Fitting a nanobody to the helices of Csm2

The site on Csm2, a CRISPR system Cms protein from Mycobacterium tuberculosis, posed a problem of mixed chemistry. Its helices presented valine, leucine and tyrosine side chains among arginines, a lysine, a glutamate and a glutamine, so a binder had to cover nonpolar surface while accommodating groups that are costly to take out of water.

The target sequence was: MSVIQDDYVKQAEVIRGLPKKKNGFELTTTQLRVLLSLTAQLFDEAQQSANPTLPRQLKEKVQYLRVRFVYQSGREDAVKTFVRNAKLLEALEGIGDSRDGLLRFCRYMEALAAYKKYLDPKDK

The starting binder, a 116-residue nanobody, was: EVQLVESGGGLVQPGRSLTLSCAASGFTFRLFVMGWYRQAPGKQRELVAAILNTAALYADSVKGRFTISRDNAKNSIYLQMNSLRPEDTALYYCAATSLRTLDEYWGQGTQVTVSS

Predicted complex (target, then binder):
Amino acid sequence: MSVIQDDYVKQAEVIRGLPKKKNGFELTTTQLRVLLSLTAQLFDEAQQSANPTLPRQLKEKVQYLRVRFVYQSGREDAVKTFVRNAKLLEALEGIGDSRDGLLRFCRYMEALAAYKKYLDPKDK
Amino acid sequence: EVQLVESGGGLVQPGRSLTLSCAASGFTFRLFVMGWYRQAPGKQRELVAAILNTAALYADSVKGRFTISRDNAKNSIYLQMNSLRPEDTALYYCAATSLRTLDEYWGQGTQVTVSS
Repeated sequence: MSVIQDDYVKQAEVIRGLPKKKNGFELTTTQLRVLLSLTAQLFDEAQQSANPTLPRQLKEKVQYLRVRFVYQSGREDAVKTFVRNAKLLEALEGIGDSRDGLLRFCRYMEALAAYKKYLDPKDK
Repeated sequence: EVQLVESGGGLVQPGRSLTLSCAASGFTFRLFVMGWYRQAPGKQRELVAAILNTAALYADSVKGRFTISRDNAKNSIYLQMNSLRPEDTALYYCAATSLRTLDEYWGQGTQVTVSS
């Protein structure tokens, strides 16, 4: 099921509700960048594909991404809350074999990173 | 009730192989990321390997030597450990993390000791 809506930029406002500490969010830009970096190669590969259905190799990389997100969530409570609140595992499940679905997920991740930077501009 | 039961640990010489098993019950197996972690005395628990379907993640220190696998019919995962080194000595834990809730469940652990 698709979790990411056509207006995913508005959906990325979920960042506003993340737990805060005295000088910003508990989630750091570095923690978010780790997750975003995992999506970057997939975005490039999906853009280069002409097929609206993801090839098997790319579908396997999406499953690997789910494993990586679960792992990072188990190591960092701030990442766990972020992954849960932004519904990232549900969104990854909902990609299925759709090229456009994967592209939308990657753009949603970029929007989340942009909102985090906007709301917490001094965090590195 | 979620239960994870590890087995297959023991004392082995360096360079030898060992296979760990983890039998899982009390949950829908396909909805969990399954994994192996280890903890040596005085050290933090660390990931060894994790798996969802056929997608596997390995720690750099074991890549190429260890293989995680899963058998959905038996609700079990395995860790094949080849070319064992003294640095692999640790208590090895089976873990399951829900894709829906991100709740984590842990087994009791099985000891692996690699020594001459």

Numbering runs sequentially along each chain and follows no antibody scheme. All structures, and the effect of every edit, were computed predictions and were not measured. Each trial edited the best design up to that point, called the reference.

At the start, the binder's CDR2 loop lay along the target helix spanning Gln63 to Tyr71. Binder Val33 and Thr97 met target Val70, and CDR3 reached across to target Lys80, Val83, Arg84 and Leu89.

In the first trial, the binder carrying A55H was predicted to underperform the reference in binding Csm2. Ala55 in CDR2 had rested against target Gln63 and Tyr64, whereas the histidine variant could not be placed reliably. The ring may have needed more room than the methyl group it replaced.

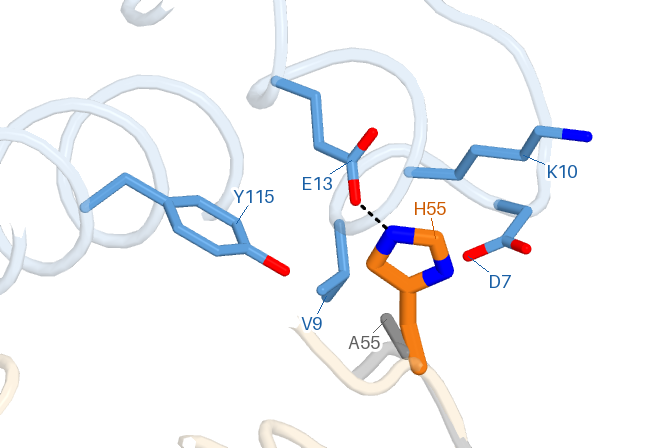
A55H, with the old binder laid onto the new pose, the old side chain gray, the new one orange, and target Asp7, Val9, Lys10, Glu13 and Tyr115 blue. Only one of the repeated predictions is pictured each time, with dashes for its possible hydrogen bonds; the text counts only contacts that most of the models share.

With E104R, predicted binding improved, and this variant became the reference. Glu104 in CDR3 had only grazed target Gly74, but arginine hydrogen-bonded to its backbone. Arginine can donate to a backbone carbonyl as glutamate cannot, which plausibly helped. Meanwhile, binder Leu102 gained contact with target Val70 and lost its backbone hydrogen bond to target Lys80.

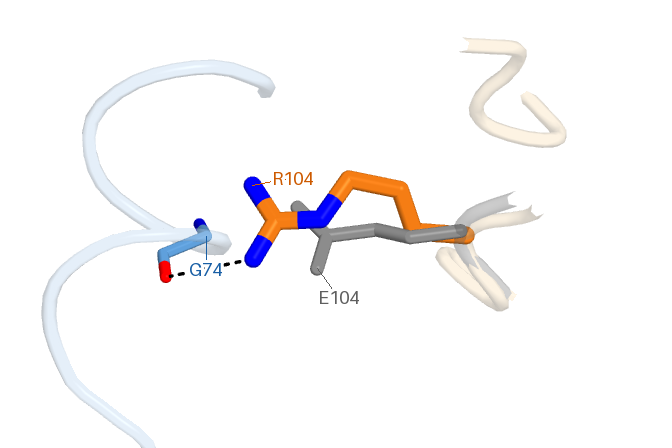
E104R beside target Gly74.

The computed outcome of L57Q for engagement of the target was a loss. Leu57 in CDR2 had lain against target Val67, Arg68 and Tyr71. Glutamine met Tyr64 and Arg68 instead, and binder Leu102 came away from target Val70. A polar amide was probably a poorer cover for this largely nonpolar stretch.

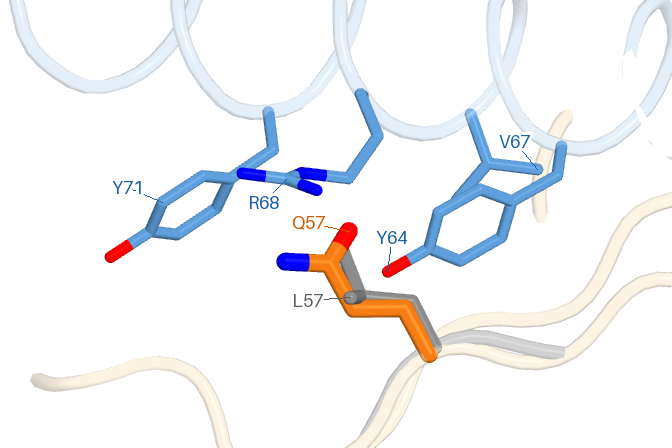
L57Q with target Tyr64, Val67, Arg68 and Tyr71.

Given A56T, the binder was expected to bind about as well as before, and the edit was dropped. Either residue at this CDR2 position only brushed target Tyr64. Binder Leu57 gained contact with that tyrosine and binder Arg100 formed a salt bridge with target Glu93, but neither brought a clear benefit.

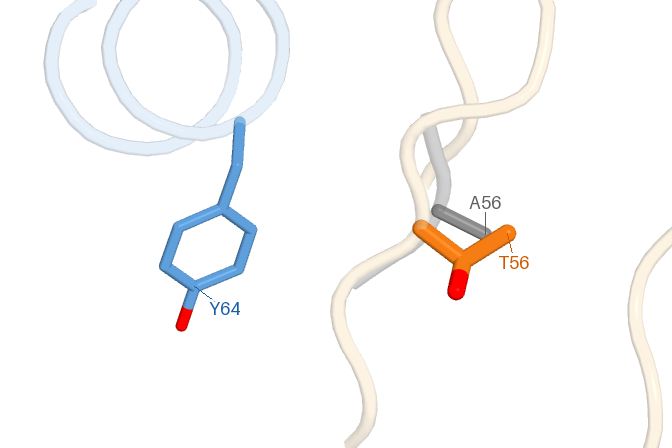
A56T beside target Tyr64.

Modelling suggested that L102Q greatly hindered recognition of the target. Leu102 in CDR3 had nestled among target Val70, Ser73, Lys80, Val83 and Leu89, and with glutamine no dependable arrangement emerged. Burying an amide in such greasy surroundings would likely cost it hydrogen bonds to water with little in return.

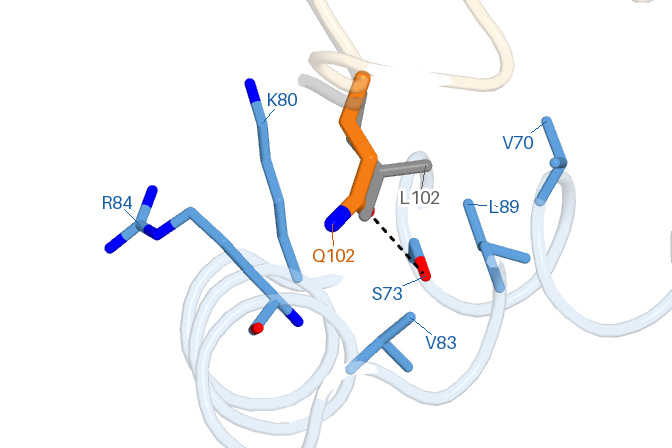
L102Q with target Val70, Ser73, Lys80, Val83, Arg84 and Leu89.

Judged against the reference, the T97V variant's predicted hold was looser. Thr97 in CDR3 had touched target Val70, but the binder now sat differently, with valine against target Lys117 and Tyr118. The two side chains are close in shape, which suggested a role for the hydroxyl, although the contacts did not reveal one.

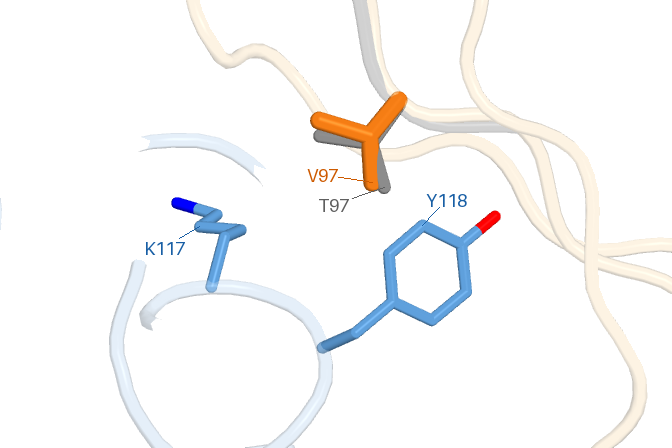
T97V with target Lys117 and Tyr118, the old binder laid onto the new pose.

The binder carrying N53S roughly matched the reference in predicted binding and was not kept. Serine gave up the faint contact between Asn53 in CDR2 and target Gln63. Binder Thr54 and the backbone of binder Ala55 gained hydrogen bonds to target Glu60, and binder Leu57 met target Tyr64, with no net advantage.

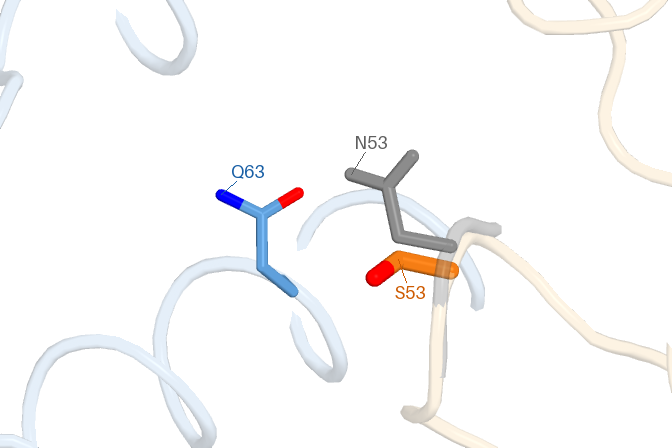
N53S beside target Gln63.

With A55N, predicted binding weakened sharply. Alanine's fit against target Gln63 and Tyr64 gave way to an uncertain placement of the whole binder. Asparagine is smaller than histidine, so even modest extra bulk seemed unwelcome, though its polarity might also have contributed.

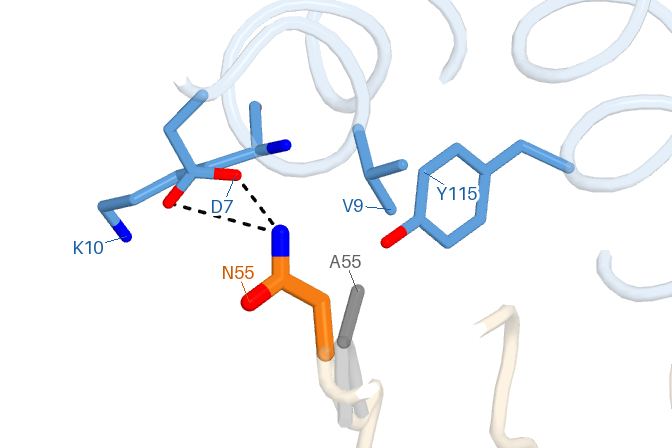
A55N with target Asp7, Val9, Lys10 and Tyr115, the old binder laid onto the new pose.

The outcome of L102V for modelled engagement was a large loss, and the binder had no convincing position on the target. Valine is nonpolar too, but is shorter and branches nearer the backbone. It probably could not span the space that leucine had filled between target Val70, Val83 and Leu89.

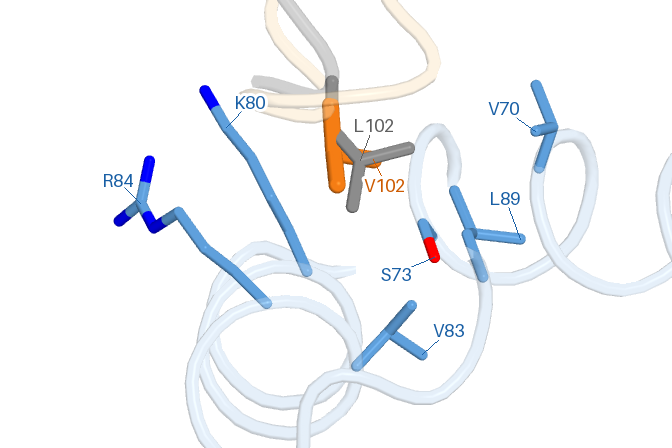
L102V with target Val70, Ser73, Lys80, Val83, Arg84 and Leu89.

Given A50F, the binder was expected to bind much as the reference did. Ala50 in CDR2 had scarcely reached target Val67, whereas phenylalanine lay against target Ala114, Tyr115 and Tyr118 in a different binding arrangement. The tie therefore did not show that a ring fitted the original site, and alanine stayed.

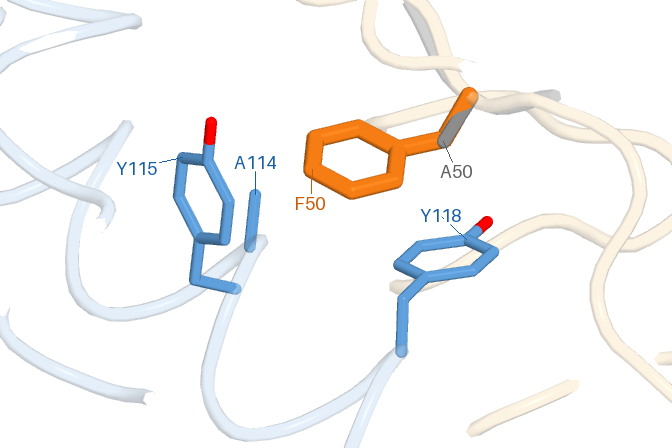
A50F with target Ala114, Tyr115 and Tyr118, the old binder laid onto the new pose.

The model suggested that A55W severely hindered recognition. No trustworthy complex replaced the one in which alanine met target Gln63 and Tyr64. The large indole offered ample nonpolar surface, but presumably had nowhere to go so close to the helix.

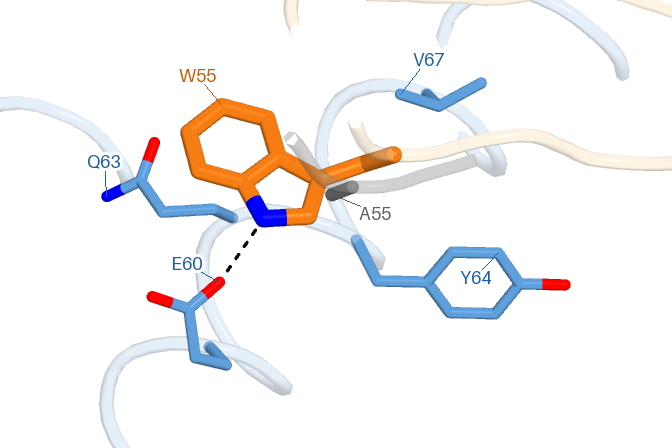
A55W with target Glu60, Gln63, Tyr64 and Val67.

Against the reference, the N53D variant's predicted hold was firmer, and the edit was carried forward with E104R. Where asparagine had only skimmed target Gln63, aspartate formed a hydrogen bond, and binder Leu57 gained contact with target Tyr64. That tyrosine contact had also appeared with serine, to no benefit, so the carboxylate accepting a bond from the glutamine amide was the likelier cause.

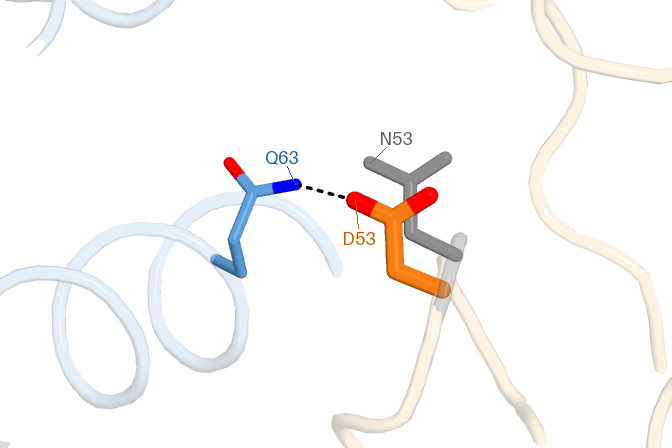
N53D beside target Gln63.

The binder carrying L102Y was predicted to underperform this new reference. Tyrosine kept leucine's contacts with target Val83 and Leu89 and added Arg84, but lost Val70, Ser73 and Lys80. Although binder Leu52 gained target Val67, binder Asp103 lost its salt bridge to target Arg84, and binder Arg104 lost its hydrogen bond and packing with target Gly74. The larger ring appeared to unsettle the neighbouring part of CDR3.

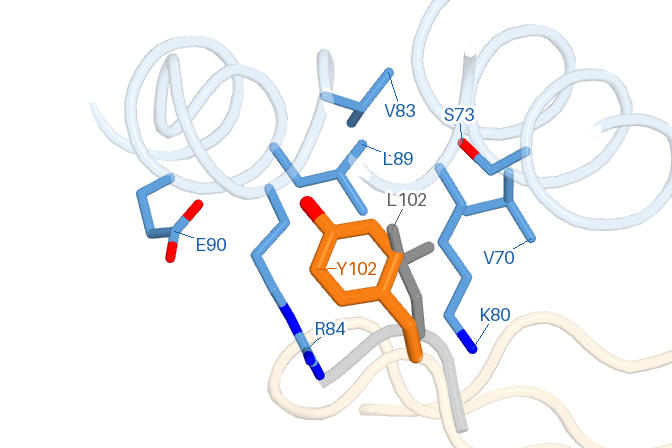
L102Y with target Val70, Ser73, Lys80, Val83, Arg84, Leu89 and Glu90.

With I51V, predicted binding held about steady, and the reference stood. Both side chains at this CDR2 position made only marginal contact with target Val67, so removing a carbon probably changed little at the interface.

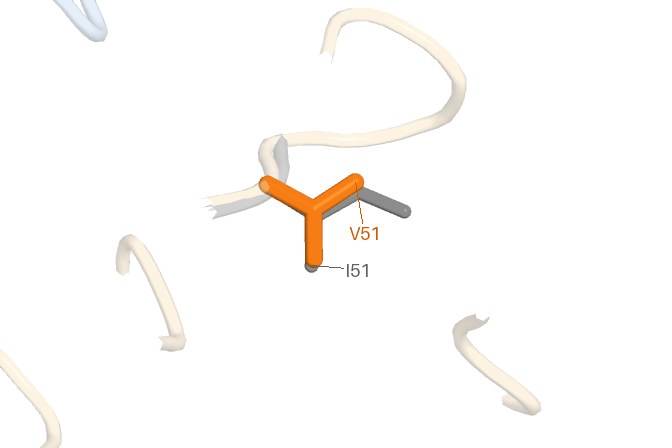
I51V, with no target residue near enough to be drawn.

The computed outcome of T97F for engagement was a loss. Phenylalanine touched target Val70 as threonine had, and binder Val33 gained target Val67, so the contacts did not explain the decline. Like valine, however, this replacement lacked threonine's hydroxyl.

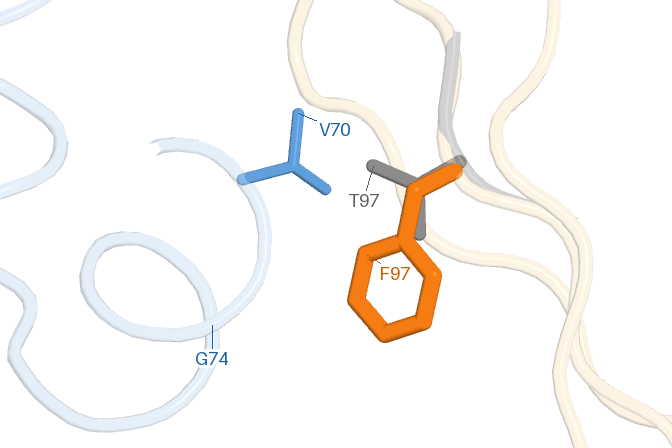
T97F with target Val70 and Gly74.

Given L57F, the binder was expected to bind slightly better, and the edit joined the reference. Phenylalanine kept leucine's contacts with target Tyr64, Arg68 and Tyr71 and gave up Val67, which binder Val33 picked up. An aromatic ring may have suited the tyrosines and the flat end of the arginine a little better.

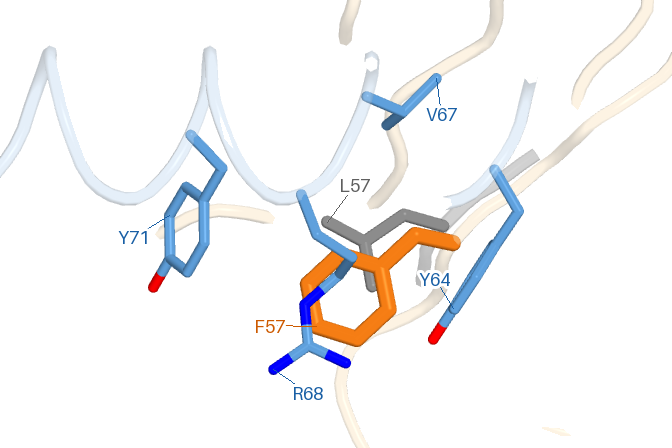
L57F with target Tyr64, Val67, Arg68 and Tyr71.

Modelling suggested that A55L strongly hindered recognition. With leucine replacing the methyl group beside target Gln63 and Tyr64, the binder's position was again unresolved. Because leucine is wholly nonpolar, size became the simplest explanation shared by every edit here.

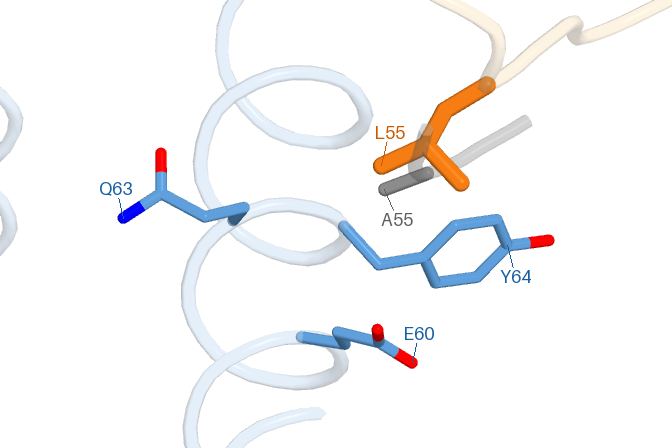
A55L with target Glu60, Gln63 and Tyr64.

Judged against the reference, the D103V variant's predicted hold was far looser. Asp103 in CDR3 had formed a salt bridge with target Arg84, and the valine variant could not be positioned with any assurance. Losing the charge pair was the likely cause, though a change in loop shape was also possible.

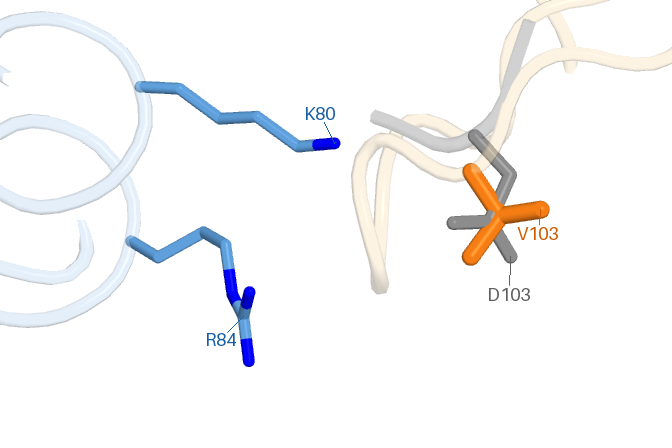
D103V with target Lys80 and Arg84.

The best design overall carried N53D+L57F+E104R. It was predicted to bind far better than the starting nanobody, with moderate confidence in its modelled interface.

Its sequence was: EVQLVESGGGLVQPGRSLTLSCAASGFTFRLFVMGWYRQAPGKQRELVAAILDTAAFYADSVKGRFTISRDNAKNSIYLQMNSLRPEDTALYYCAATSLRTLDRYWGQGTQVTVSS

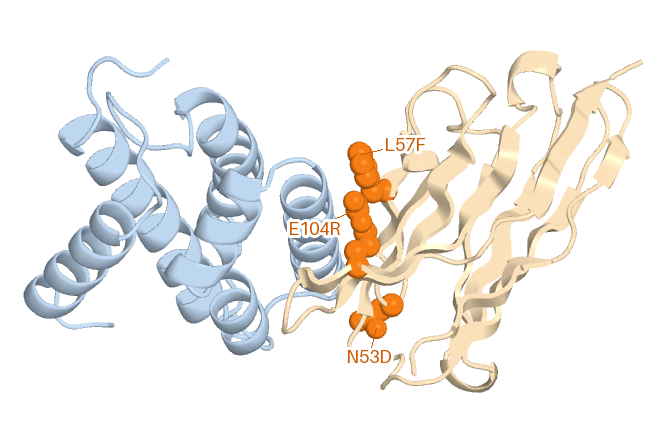
The whole final complex, with the target pale blue, the binder pale orange and the side chains changed by N53D+L57F+E104R as orange spheres.

The predictions favored a binder that held Csm2 mainly through CDR3 and CDR2. In CDR3 they favored leucine at 102 among target Val70, Val83 and Leu89, aspartate at 103 opposite target Arg84, and threonine at 97 against target Val70. Arginine was preferred to glutamate at 104, though its bond to target Gly74 was not among the final model's main contacts. In CDR2 they favored aspartate at 53 to accept a hydrogen bond from target Gln63, a side chain as small as alanine at 55, and a nonpolar one at 57 against target Tyr64, Arg68 and Tyr71, with phenylalanine slightly ahead of leucine. Binder Val33, Leu47, Leu52, Thr54, Leu99 and Thr101 also made contact but were never varied.

The changes to avoid in the binder, by the same predictions, were added bulk at 55, a polar amide at 57 or 102, a shorter side chain or a tyrosine ring at 102, nonpolar replacements at 97, and loss of the carboxylate at 103.